# Designing a minibinder against ClpS

The starting design is an 83-residue minibinder that lays its third and fourth helices against the target, the ATP-dependent Clp protease adaptor ClpS from Rhizobium.

Target sequence: MAENDVVLAPRVKTTPKVEKPKLYKVLLFNDDYTPREFVVMVLKYVFRADGSSAEKIMLTAHMKGSSVVAVYTKDIAETKVKEAMDLAKEAGFPLMFTAEPEE

Starting design: MSESEEARELREEFMEAVEELEEKGMDVEALRKLLKRMSPELYFLFRMVERMLRTGKIGPAQARRTFKVMLRLLKKEVRREEQ

This is the structural model for those sequences.
């Protein structure tokens, strides 16, 4: 048997440690050019906000410059941000969202 | 008639109307009537876009792109509700 026969199979963990997925918050940023109604549409159809939630999100963005829209795992947050910004780009509005670690 | 049955009938009527609009081209007045019935949010956006176009804040090409986005979202939402 060659030296390679001393290579042991990796030890299999009997109880894998489950780590919580890292969460990402989606932020909406205030701007003066995108119509309020377009922002509501994006919040409803991409992020599934209802009317009262959308109004609160927009008020917070107006008052503070940005607002948390929702929290997702990284891949979902990035996908949702891309969907929202692609709609805005197609319509020609400068609407901006980001996905940032919640920590 | 229950709210669920009314919603189903409205979705069926919408899909038929969208198919007709796609076959014959976009009719802005028909789109306005559909949006008013289907989605208050999209209806208000439609009216805002019309106002912006009328006052020169956006051009016809941008208005058309925004209308196309609105129609695509309505079709997507109707298909989701059918599942």
């Amino acid at each position: 048997m060659a030296e390679n026969d001393v290579v042991l199979a990796p030890r299999v963990k009997t109880t894998p440690k489950v780590e919580k997925p890292k969460l990402y918050k989606v932020l909406l940023f205030n701007d003066d050019y995108t119509p309020r109604e377009f922002v509501v549409m994006v919040l409803k159809y991409v992020f599934r906000a209802d009317g009262s939630s959308a109004e609160k999100i927009m008020l917070t963005a107006h008052m503070k410059g940005s607002s948390v829209v929702a929290v997702y795992t990284k891949d979902i947050a990035e996908t949702k941000v891309k969907e929202a910004m692609d709609l805005a780009k197609e319509a020609g509005f400068p609407l901006m969202f980001t996905a940032e670690p919640e920590e | 008639m229950s709210e669920s049955e009314e919603a189903r009938e409205l979705r069926e009527e919408f899909m038929e109307a969208v198919e007709e609009l796609e076959e014959k081209g976009m009719d802005v007045e028909a789109l306005r009537k559909l949006l008013k019935r289907m989605s208050p949010e999209l209806y208000f956006l439609f009216r805002m876009v019309e106002r912006m176009l009328r006052t020169g804040k956006i051009g016809p090409a941008q208005a058309r792109r925004t209308f196309k986005v609105m129609l695509r979202l309505l079709k997507k939402e109707v298909r989701r509700e059918e599942q």

Binder Leu42, Leu45 and Leu73 cover a largely nonpolar patch formed by target Phe38, Met41, Tyr45 and Leu87. Nearby, binder Glu41, Arg72 and Glu77 form salt bridges with target Lys44, Glu90 and Arg48, respectively.

All structures here, and all gains, losses and neutral effects, are computational estimates rather than measurements. Each trial alters the binder and is compared with the working design, the best so far.

## Trial 1

Q: What does Met48Leu/Val69Ala do?

A: It is predicted to destabilize the complex greatly. Met48 originally rests against target Pro35 and Glu37, and Val69 against target Glu90. The variant cannot be placed reliably, so its contacts offer no explanation. The starting design stays.

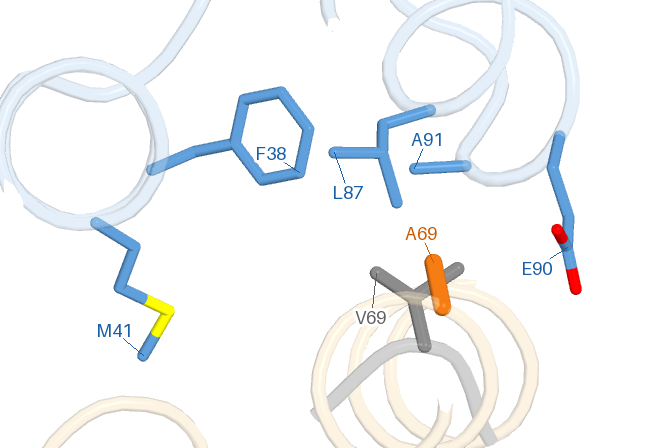
Val69Ala beside target Phe38, Leu87, Glu90 and Ala91, with the old side chain gray, the new one orange and target residues blue. These views use one predicted model apiece and draw its polar contacts as dashes; some don't hold up in repeat predictions, and the text doesn't count them.

## Trial 2

Q: How does Leu42Glu/Met52His/Leu74Ala fare?

A: Predicted affinity decreases, and the substitutions are dropped. Glu42 gives up leucine's contacts with target Met41 and Tyr45, and a charge may suit that nonpolar surface poorly. His52 still meets target Pro35, while position 74 remains marginal.

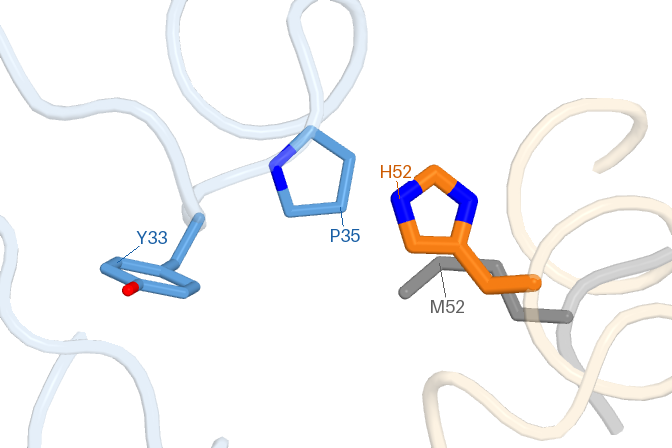
Met52His near target Tyr33 and Pro35.

## Trial 3

Q: What follows from Glu41Asp/Phe44Leu?

A: The pair is predicted to be helpful and enters the working design. The shorter Asp41 leaves target Val40 but keeps the salt bridge to target Lys44. Leu44, like phenylalanine, only grazes target Glu37. Binder Thr66 gains contact with target Ala91, though neither substitution can be credited alone.

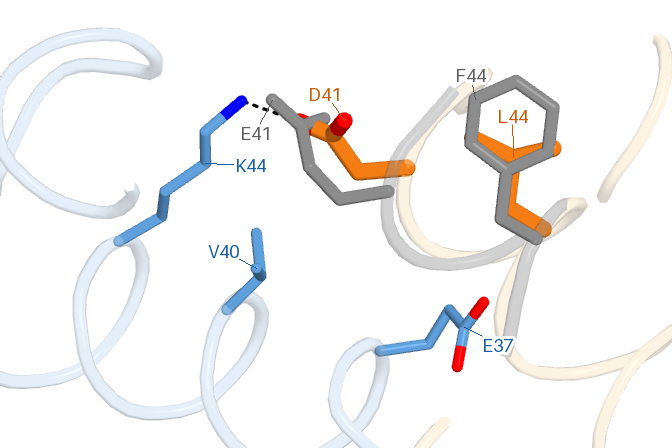
Glu41Asp/Phe44Leu with target Glu37, Val40 and Lys44.

## Trial 4

Q: What is the effect of Gln62Asn/Arg80Ala?

A: Predicted affinity decreases sharply, so both are discarded. Asn62, one carbon shorter, loses glutamine's hydrogen bonds to the backbone of target Ala91 and Gly92. Ala80 removes a like-charge pairing with target Arg48, but also the packing against it. Binder Arg65 loses its hydrogen bond too, leaving several possible causes.

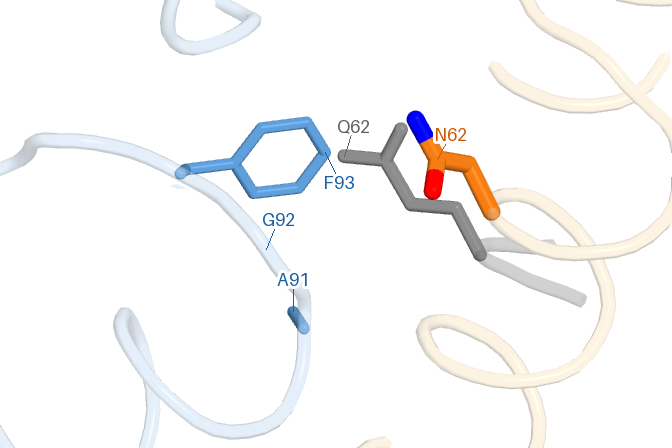
Gln62Asn beside target Ala91, Gly92 and Phe93.

## Trial 5

Q: How does Met48Glu/Glu81Gln compare?

A: It is predicted to stabilize the complex and is carried forward. The contacts do not explain why: Glu48 loses methionine's contact with target Pro35 and sits near the similarly charged target Glu37. Position 81 has no lasting contact before or after.

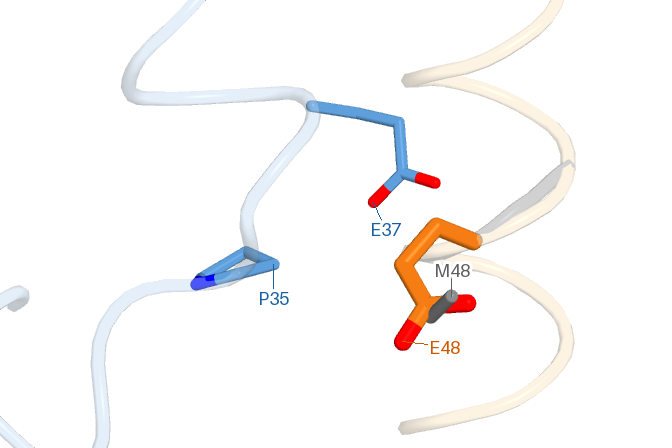
Met48Glu near target Pro35 and Glu37.

## Trial 6

Q: What happens with Gln62Ser/Arg65Ala/Arg80Asn?

A: The set is predicted to be very harmful and is not kept. Ser62 and Ala65 lose the hydrogen bonds to the backbone of target Glu90, Ala91 and Gly92, and Asn80 lets go of target Arg48. New backbone hydrogen bonds from binder Glu48 apparently cannot compensate.

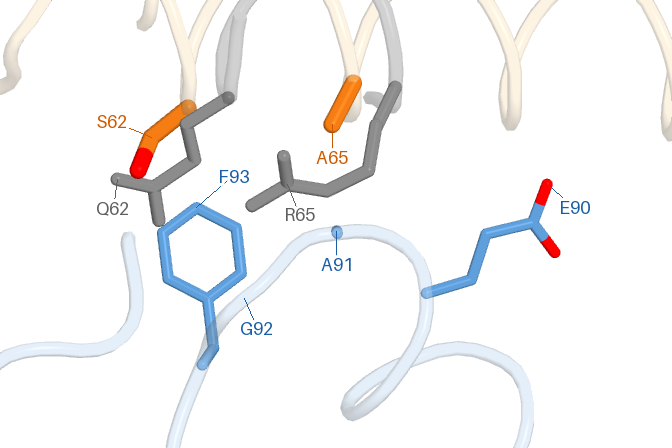
Gln62Ser and Arg65Ala beside target Glu90, Ala91, Gly92 and Phe93.

## Trial 7

Q: What does Leu42Gly/Thr66Ile/Arg72Lys do?

A: Predicted affinity increases, and this becomes the working design. Gly42 gives up leucine's packing against target Met41 and Tyr45, while binder Asp41 now touches and hydrogen-bonds to that tyrosine, perhaps using the freed space. The more hydrophobic Ile66 trades target Phe38 for Phe93 and retains target Ala91. Lys72 preserves the salt bridge to target Glu90, although binder Glu77 loses its bridge to target Arg48.

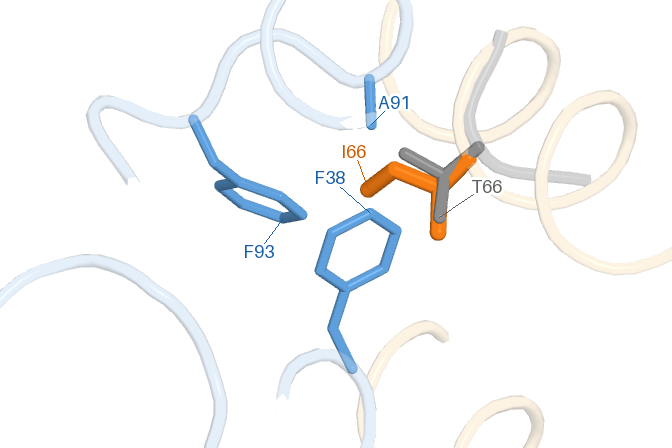
Thr66Ile among target Phe38, Ala91 and Phe93.

## Trial 8

Q: How does Leu44Met/Gln62Glu fare?

A: The pair is predicted to be harmless but brings no gain, so the working design stands. Met44 remains peripheral to target Glu37. Glu62, lacking glutamine's amide donor, loses the hydrogen bonds to target Ala91 and Gly92. Those bonds seem dispensable here, so their loss alone may not explain trials 4 and 6.

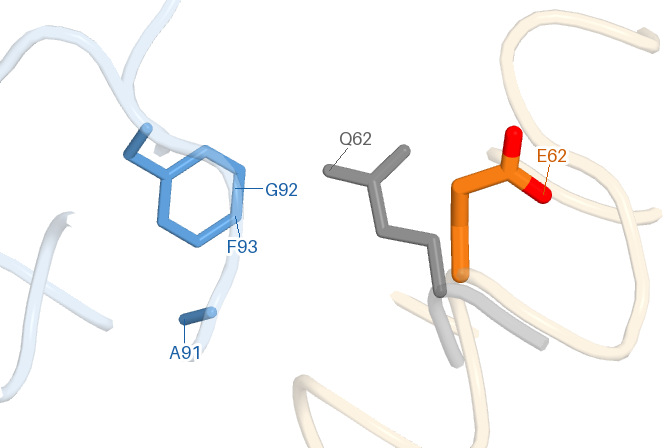
Gln62Glu beside target Ala91, Gly92 and Phe93.

## Trial 9

Q: What follows from Asp27Ser/Gly42Leu?

A: It is predicted to destabilize the complex severely, and neither is adopted. Loop position 27 makes no persistent contact either way. Leu42 regains target Met41 and Tyr45, and binder Ser39 hydrogen-bonds to the tyrosine, but binder Asp41 loses its hold there. Leucine may crowd out a more favorable arrangement.

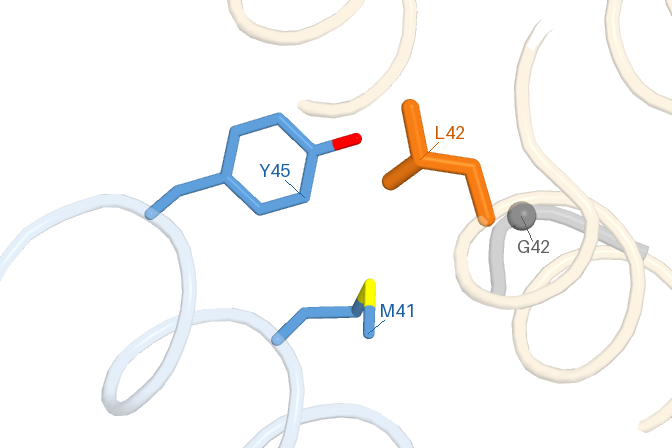
Gly42Leu with target Met41 and Tyr45.

## Trial 10

Q: What is the effect of Gly42Leu/Leu44Ile?

A: Predicted affinity decreases steeply, and the working design stays. Ile44, like leucine, just brushes target Glu37. Leu42 again meets target Met41 and Tyr45 while binder Asp41 loses the tyrosine. Two similar results with different partners point toward Leu42 as the cause.

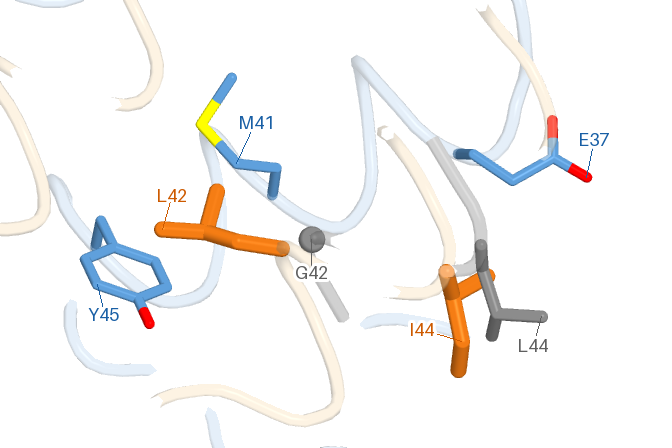
Gly42Leu/Leu44Ile near target Glu37, Met41 and Tyr45.

## Trial 11

Q: How does Leu45Phe/Glu77Gln compare?

A: It is predicted to be harmful and is set aside. Phe45 keeps leucine's contacts and adds target Phe93, while Gln77 still lies against target Tyr45. However, binder Met70 and Leu74 lose target Met41, suggesting that the bulky ring props its neighbors away.

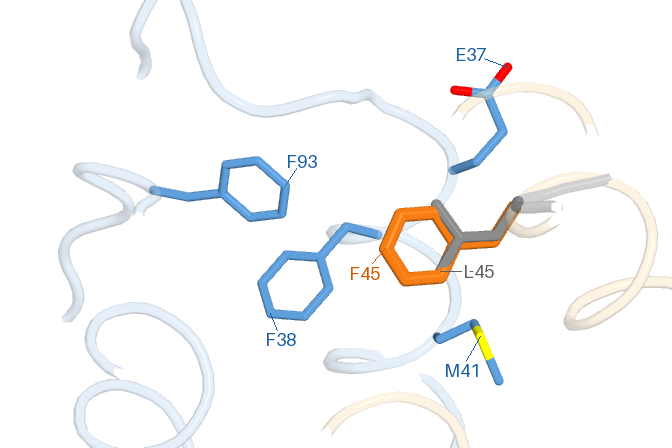
Leu45Phe among target Glu37, Phe38, Met41 and Phe93.

## Trial 12

Q: What happens with Glu48Asp/Leu74His?

A: A large decrease in affinity is predicted, so neither is kept. The shorter Asp48 stops packing against target Pro35 and Glu37 yet retains the unfavorable charge pairing. The more polar His74 loses leucine's snug fit against target Met41 and Tyr45. Either loss could be responsible.

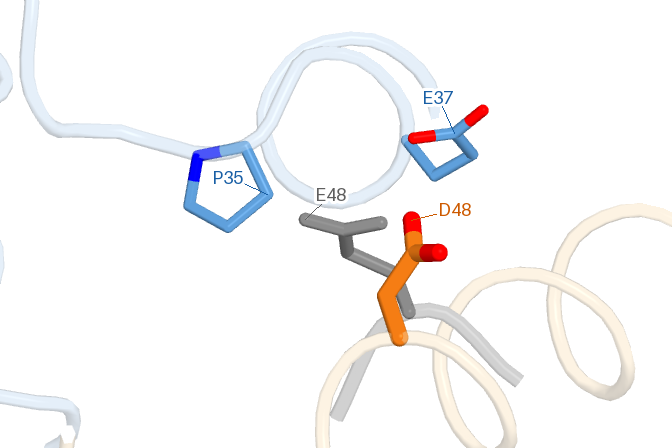
Glu48Asp near target Pro35 and Glu37.

## Trial 13

Q: What does Met52Trp/Arg65Lys/Arg80Phe do?

A: These substitutions are predicted to destabilize the complex greatly and are dropped. Trp52 meets target Pro35 and Phe93, as methionine does. Lys65 loses arginine's hydrogen bond to target Glu90, and Phe80 touches target Arg48 without the like charge. Binder Asp41 also loses target Tyr45, so the added bulk may shift the interface.

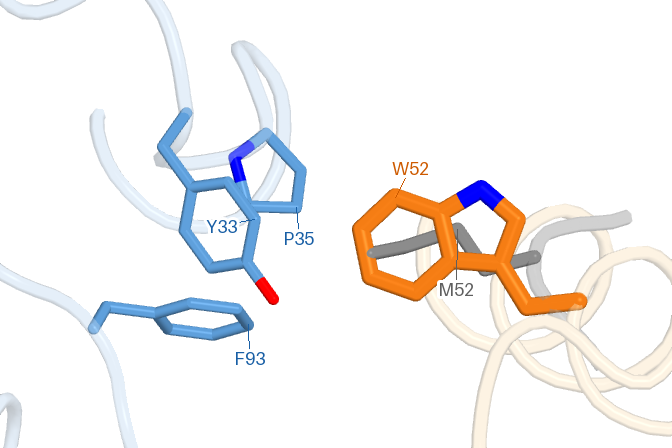
Met52Trp with target Tyr33, Pro35 and Phe93.

## Trial 14

Q: How does Arg65Glu/Ile66Leu fare?

A: Predicted affinity decreases, leaving the working design in place. Leu66 keeps isoleucine's contacts and adds target Phe38. Glu65 replaces a hydrogen bond to the backbone of target Glu90 with a negative charge near that acidic residue, making repulsion a plausible cause.

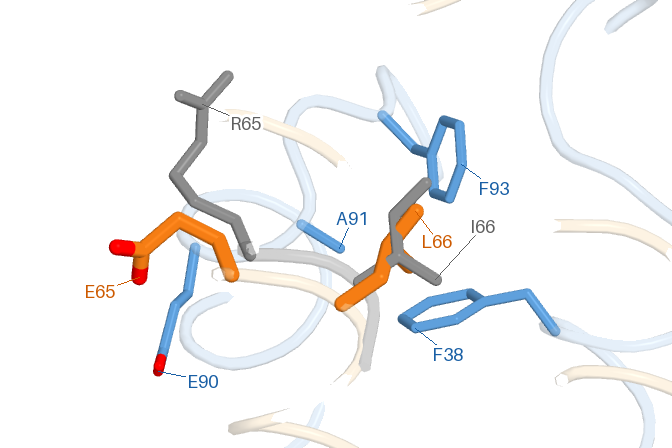
Arg65Glu/Ile66Leu beside target Phe38, Glu90, Ala91 and Phe93.

## Trial 15

Q: What follows from Glu48Gln/Lys68Gln/Lys76Ala?

A: Predicted affinity is essentially unchanged, and the set is not adopted. Gln48 keeps contact with target Pro35 and Glu37 without the like charge. Gln68 gives up a faint contact with target Glu90, and Ala76 loses a salt bridge to target Glu83. These effects may be small or may cancel.

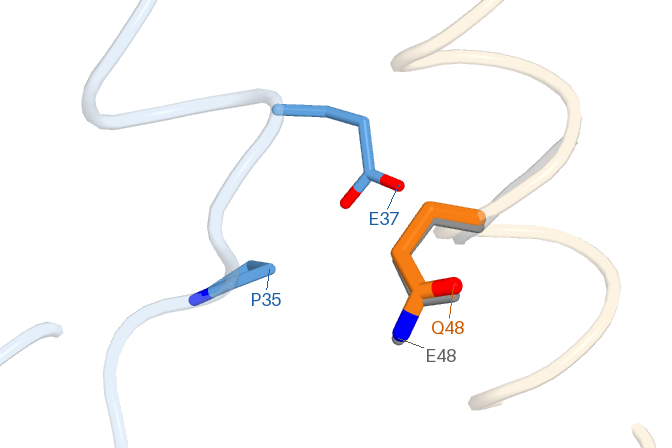
Glu48Gln near target Pro35 and Glu37.

## Trial 16

Q: What is the effect of Leu44Met/Arg65His?

A: The pair is predicted to be harmless, and the working design stands. Met44 again only skims target Glu37. His65 loses arginine's hydrogen bond and packing at target Glu90, suggesting that neither is essential.

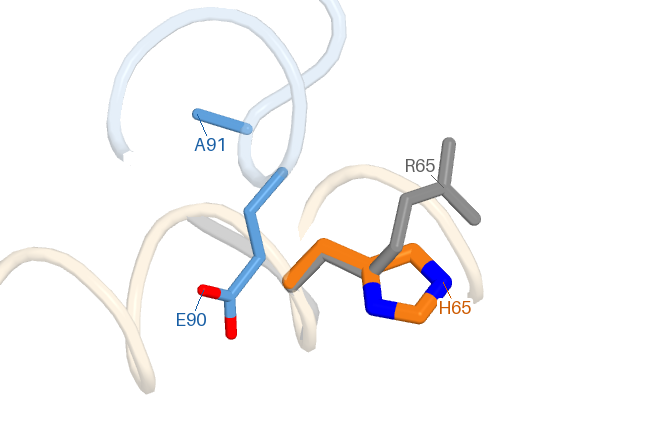
Arg65His beside target Glu90 and Ala91.

## What the target wants

The best design comes from trial 7 and carries Glu41Asp/Leu42Gly/Phe44Leu/Met48Glu/Thr66Ile/Arg72Lys/Glu81Gln. Its interface is modelled confidently, and its predicted affinity is far above the start's.

Final design: MSESEEARELREEFMEAVEELEEKGMDVEALRKLLKRMSPDGYLLFREVERMLRTGKIGPAQARRIFKVMLKLLKKEVRRQEQ

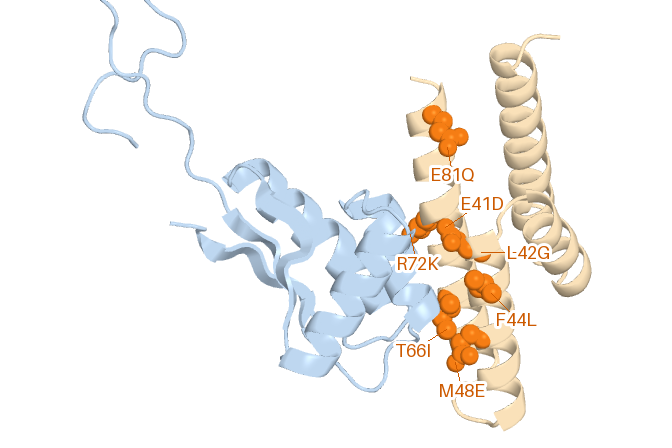
The whole final complex, with the target pale blue, the binder pale orange and side chains that differ from the start as orange spheres.

The predictions favor medium-sized nonpolar side chains at binder positions 45, 52, 66, 69, 70, 73 and 74, covering target Pro35, Phe38, Met41, Tyr45, Leu87, Ala91 and Phe93. They favor glycine at binder position 42, apparently letting Asp41 engage both target Lys44 and Tyr45. Binder Lys72 supplies a positive partner for target Glu90, and glutamate or glutamine at position 48 reaches target Pro35.

The hydrogen bonds from binder Gln62 and Arg65 look less essential. Binder Arg80 seems worth keeping despite neighboring target Arg48, since every variant replacing it fares far worse.

The predictions argue against leucine at binder position 42 in the final setting and, more tentatively, against large rings at 45 or 52, aspartate at 48, histidine at 74 and negative charge at 65. Because substitutions always come in groups, each preference remains an inference.